The target is coiled-coil-helix-coiled-coil-helix domain-containing protein 7 from Macaca fascicularis. Its site consists of two helical stretches and adjoining loops, and the binder is a nanobody (VHH).

Target sequence: MPVVTGRLRDPDINPCLSESDASTRCLDENNYDKERCSTYFLKYKNCRKFWHSIMMQRRRNGVKPCMPTAAERDEILRAMGKMPY

Starting nanobody: QVQLVESGGGLVQAGGSLRLSCAASGLDDVTITVAWFRRAPGKEREFVAAIYVYSGNTYYADSVKGRFTISRDHAKNTVSLQMNSLRPEDTAVYYCAAGLVVRSLGLSRPSRYSYWGQGTRVTVSA

The two are predicted to dock like this:
């Protein structure tokens, strides 16, 4: 997992910022042993997949912005009732 | 493909009850809201009720609050609308709709819903 910097630190642009940071922290704390961090990588991957699906649905329906903002994503997750990743 | 099929419409006297059902198939994980809308002759579609299918949270138009109950049967993958204390002004074609719609986008806006059923007619006689 590359370290996320610059514009990708904007939570309105990067829906998986905290998952990316958690993966990086795991690697830093475990001497870059990827086997020990596989759960974090999976969570990041599933986070990306979920929000991509949301973005595609919004694009198809003409909703702007296509990637929901941080506030909109929180509302969607609350409506889900449980974390989807 | 997502398909919505309504059933349960009919003729009922004022004060009576009906239960509408919406059978849903092909819903993906991002279709989180099912709603009922209705259209009386010569009018635009009017929001009736919505449910977030995963969390179970429900929302109602003021005109039906306390009389109608929206619910979901997880096992049968259906959404129902229990309509009690029916009035002649409840006469309409009732539509099931589904989509990625949360309160901030407007639960009452028909254009926000991606999928629609064919409708079921409800007539409430005086």

At the start, CDR1 meets the target helix carrying S53, I54 and Q57, while CDR2 meets the one carrying E75, I76, A79 and M80. CDR3 reaches both, along with target loop residues N61 and V63.

All structures and binding effects here are computational predictions, with no experimental measurements behind them. Numbering is sequential along each chain and follows no antibody scheme. Each mutant is made from, and compared with, the incumbent, the best design so far. Substitutions are always in the binder.

## Mutant 1: V30L, S55T

V30 in CDR1 rests against target S53, I54 and Q57, and S55 in CDR2 hydrogen-bonds to the backbone of target A79. The calculation favors the pair, and this mutant becomes the incumbent. L30 trades target Q57 for F50, while T55 and binder I32 both pack against target A79. Better nonpolar contact is a likely reason, though neither substitution can be credited alone.

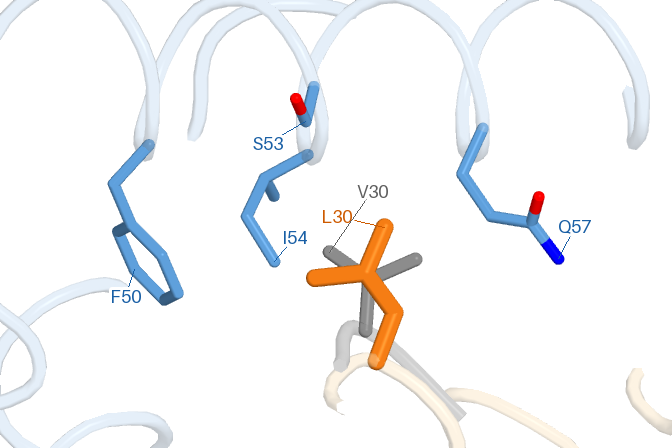
V30L beside target F50, S53, I54 and Q57, with the old side chain gray, the new one orange and target residues blue. The close-ups each come from a single predicted structure, whose polar contacts are dashed; only those that persist from model to model count as bonds in the text.

## Mutant 2: I32L, R103S

I32 in CDR1 touches target A79 and M80, and R103 in CDR3 makes a backbone hydrogen bond to target E75. This combination is strongly disfavored and is dropped. The nanobody can no longer be placed reliably, so no contacts explain the loss.

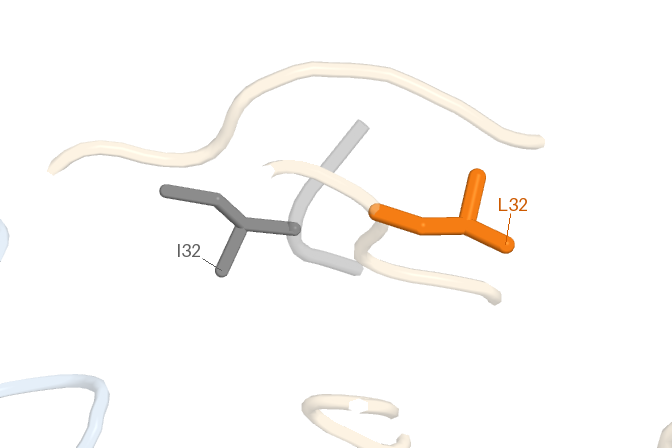
I32L, with the incumbent superimposed on the mutant.

## Mutant 3: L30Q

L30 lies against target F50, S53 and I54. Glutamine is disfavored by the calculation, so leucine stays. Q30 keeps the latter two contacts and adds a hydrogen bond to S53, but loses F50. The polar bond apparently does not repay the lost aromatic packing.

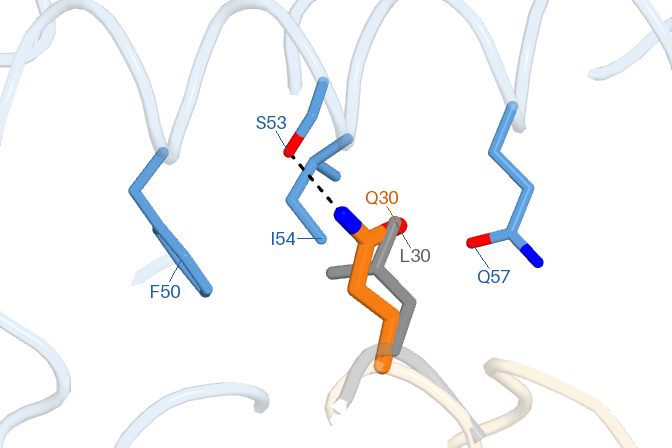
L30Q with target F50, S53, I54 and Q57.

## Mutant 4: I32L, V102P, R103V

I32 contacts target A79 and M80. In CDR3, V102 sits against target E75 and I76, and the R103 backbone bonds to E75. Favored by the calculation, all three substitutions are carried forward.

L32 now touches target I76 and A79, P102 leans on E75, and V103 preserves the backbone bond, which needs no arginine side chain. Proline may stiffen the loop usefully, but its effect is not isolated. I32L also appears in mutant 2, a reminder that a poor combination need not rule out each of its parts.

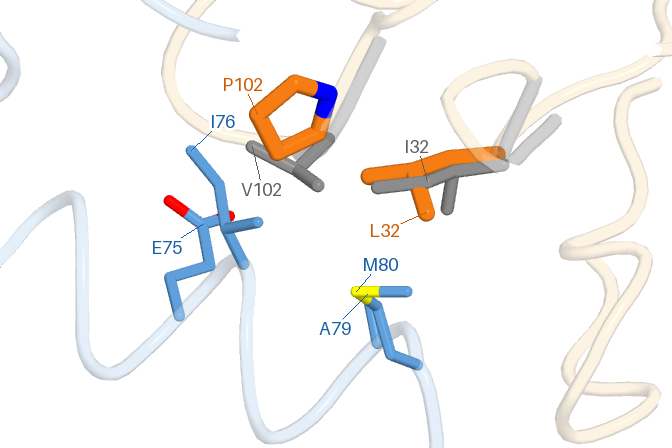
I32L and V102P with target E75, I76, A79 and M80.

## Mutant 5: T55A, P102V

T55 packs against target A79, and P102 against target E75. The calculation disfavors the mutant, and the incumbent stands. A55 still touches A79 and adds a bond between the two backbones, while V102 regains target I76. However, binder R112 loses its packing against target V63. That loss, or a more flexible CDR3, may outweigh the gains.

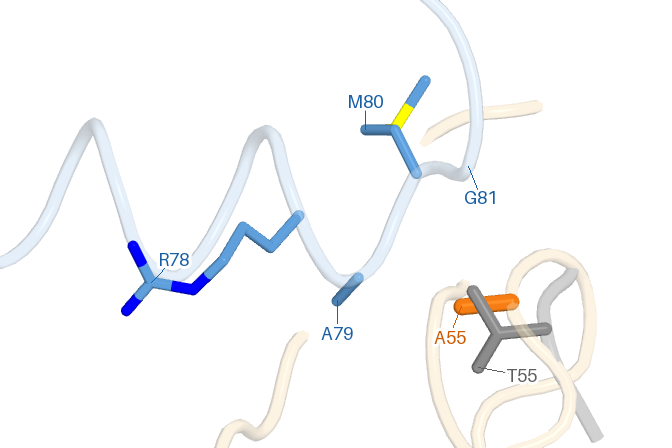
T55A with target R78, A79, M80 and G81.

## Mutant 6: Y52T, L105V

Y52 in CDR2 covers target A79, and L105 in CDR3 meets target V63. Shortening both is heavily disfavored, and neither change is kept. No dependable binding arrangement emerges. The smaller side chains may fail to reach their separate patches.

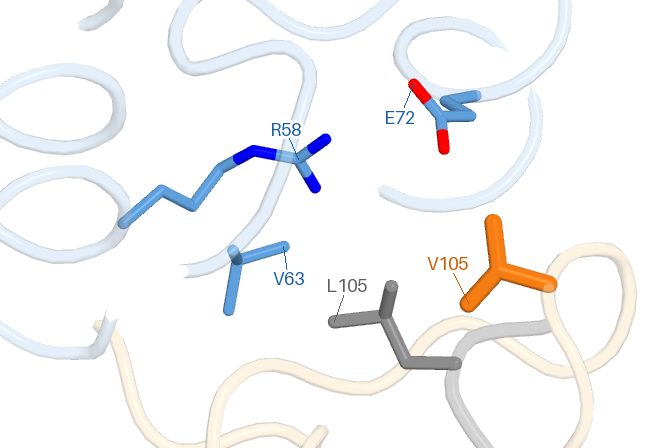
L105V with target R58, V63 and E72.

## Mutant 7: P102I, G106N

Within CDR3, P102 touches target E75, while G106 has no consistent partner. The calculation disfavors this pair by a wide margin, leaving the incumbent in place. The mutant's position on the target is uncertain. Proline restricts a backbone and glycine permits unusual turns, so replacing both could alter the loop's shape.

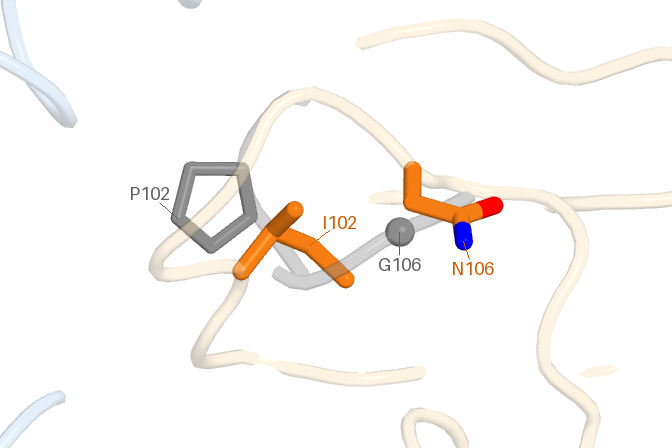
P102I and G106N, with the incumbent superimposed on the mutant.

## Mutant 8: D29G

D29 in CDR1 only grazes target M80. The calculation is essentially indifferent, and aspartate is retained. G29 makes similarly faint contact, suggesting that this side chain contributes little.

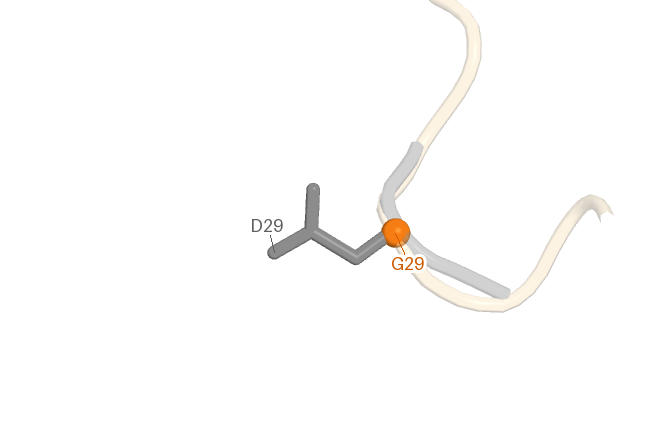
Close-up of D29G.

## Mutant 9: Y52H, T55S, L100E

Y52 and T55 both contact target A79, and L100 in CDR3 lies on target I54 and Q57. The trio is strongly disfavored and is discarded. It yields no trustworthy model of the complex. Placing a charge against nonpolar I54 could be costly, as could thinner packing around A79.

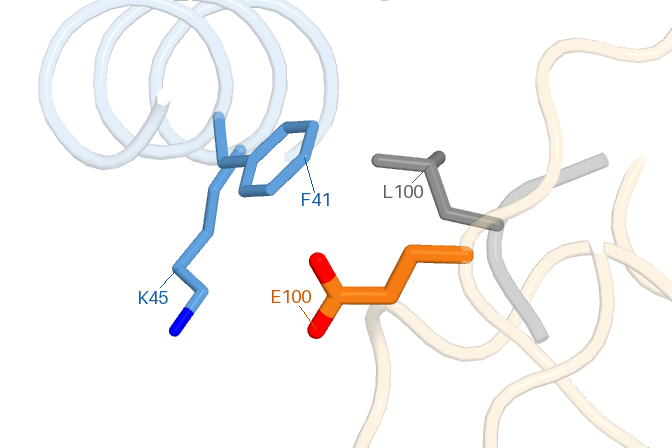
L100E with target F41 and K45, the incumbent superimposed on the mutant.

## Mutant 10: L30F, T55S

L30 occupies the target patch of F50, S53 and I54, and T55 touches target A79. The calculation comes out heavily against the pair, so both old residues remain. The predicted placement is unreliable. Phenylalanine may be too bulky here, but the loss of threonine's methyl group, shared with mutant 9, may also matter.

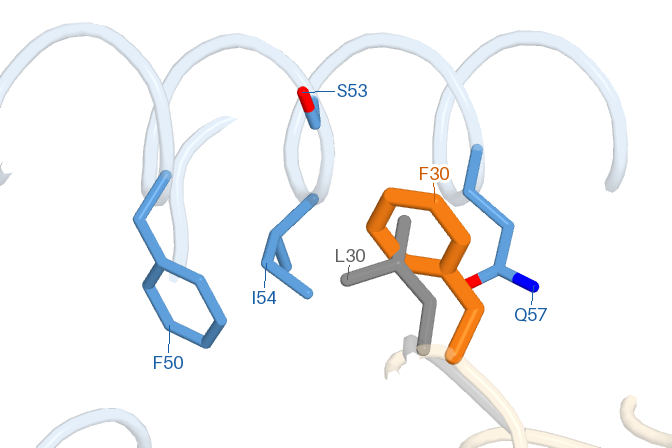
L30F with target F50, S53, I54 and Q57.

## Mutant 11: V53R

V53 in CDR2 makes no lasting contact with the target. Arginine is slightly favored by the calculation and joins the incumbent. R53 has no regular partner either, so the contacts do not explain the small gain.

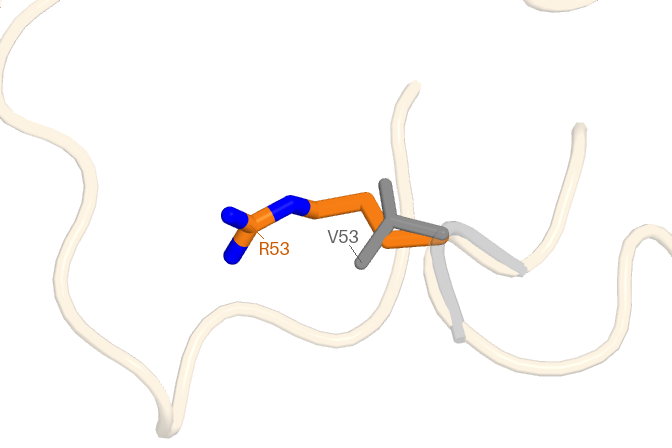
Close-up of V53R.

## Mutant 12: D28Q, S104Y, R112D

D28 in CDR1 brushes target Q57. In CDR3, S104 hydrogen-bonds to target E75 through both backbone and side chain, and R112 skims target N61, G62 and V63. Strongly disfavored, this mutant is set aside. No clear binding mode remains. Tyrosine may not fit where serine bonds to E75, although the two charge changes could also contribute.

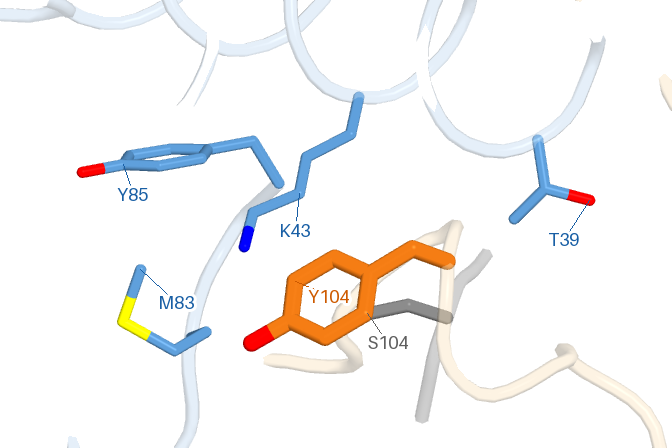
S104Y with target T39, K43, M83 and Y85, the incumbent superimposed on the mutant.

## Mutant 13: Y54F, V103N

Y54 in CDR2 rests on target M80, and the V103 backbone bonds to target E75. The calculation strongly disfavors the pair, and the incumbent holds.

F54 keeps the M80 contact, N103 packs against and hydrogen-bonds to E75, and binder P102 gains target I76. Yet binder S104 loses both bonds to E75, and binder L32 leaves target A79. Asparagine may compete with serine for the glutamate, though a role for the missing tyrosine hydroxyl cannot be excluded.

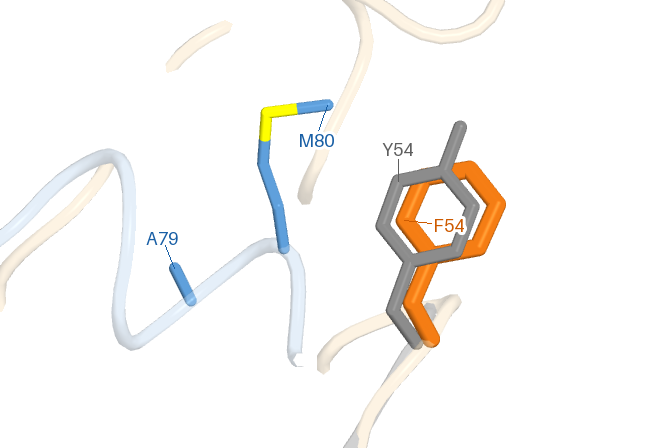
Y54F with target A79 and M80.

## Mutant 14: L32F

In the incumbent, L32 packs against target A79. Phenylalanine is neither clearly favored nor disfavored, so leucine is kept. F32 spans target I76, A79 and M80, and binder L100 also reaches I76. The wider contact brings no evident predicted benefit, perhaps because leucine already covers enough.

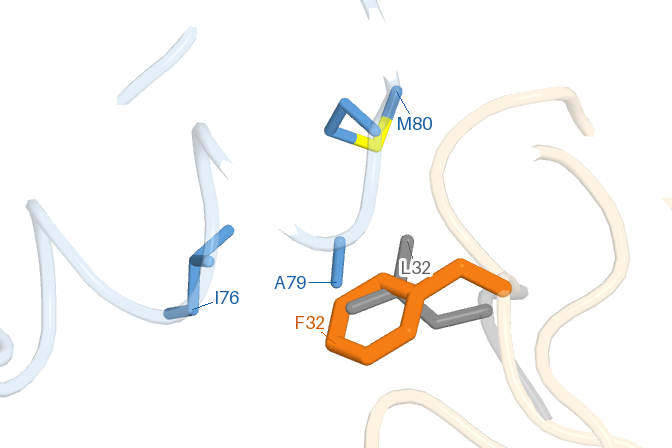
L32F with target I76, A79 and M80.

## The resulting design

Mutant 11 is the best overall, and the calculation favors it greatly over the start. It carries V30L, I32L, V53R, S55T, V102P and R103V, and its interface is predicted with confidence.

Final sequence: QVQLVESGGGLVQAGGSLRLSCAASGLDDLTLTVAWFRRAPGKEREFVAAIYRYTGNTYYADSVKGRFTISRDHAKNTVSLQMNSLRPEDTAVYYCAAGLVPVSLGLSRPSRYSYWGQGTRVTVSA

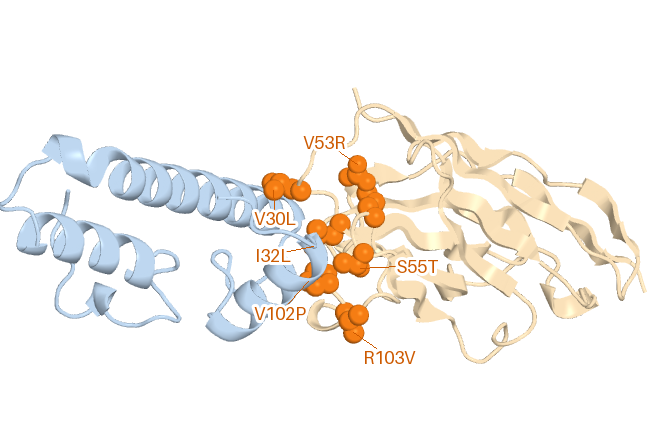
The final complex, with the target pale blue, the binder pale orange and side chains that differ from the start as orange spheres.

## What this target wants

The predictions favor nonpolar packing on both helices. At binder position 30, leucine against target F50, S53 and I54 does better than glutamine, and binder L100 covers I54 and Q57. Binder L32, Y52 and T55 surround target A79, with Y54 on target M80. Position 32 accepts phenylalanine about as well as leucine.

In the favored CDR3, P102 rests on target E75, which takes hydrogen bonds from the V103 backbone and from small, polar S104. Binder L105 and S114 hold the target loop, by packing against V63 and bonding to N61 respectively.

The calculation disfavors mutants that disturb the S104 bonds, shrink Y52 and L105, put a charge at 100 or a ring at 30, trim T55, or replace P102 and G106. These warnings all come from combined substitutions, so the share of each position remains uncertain.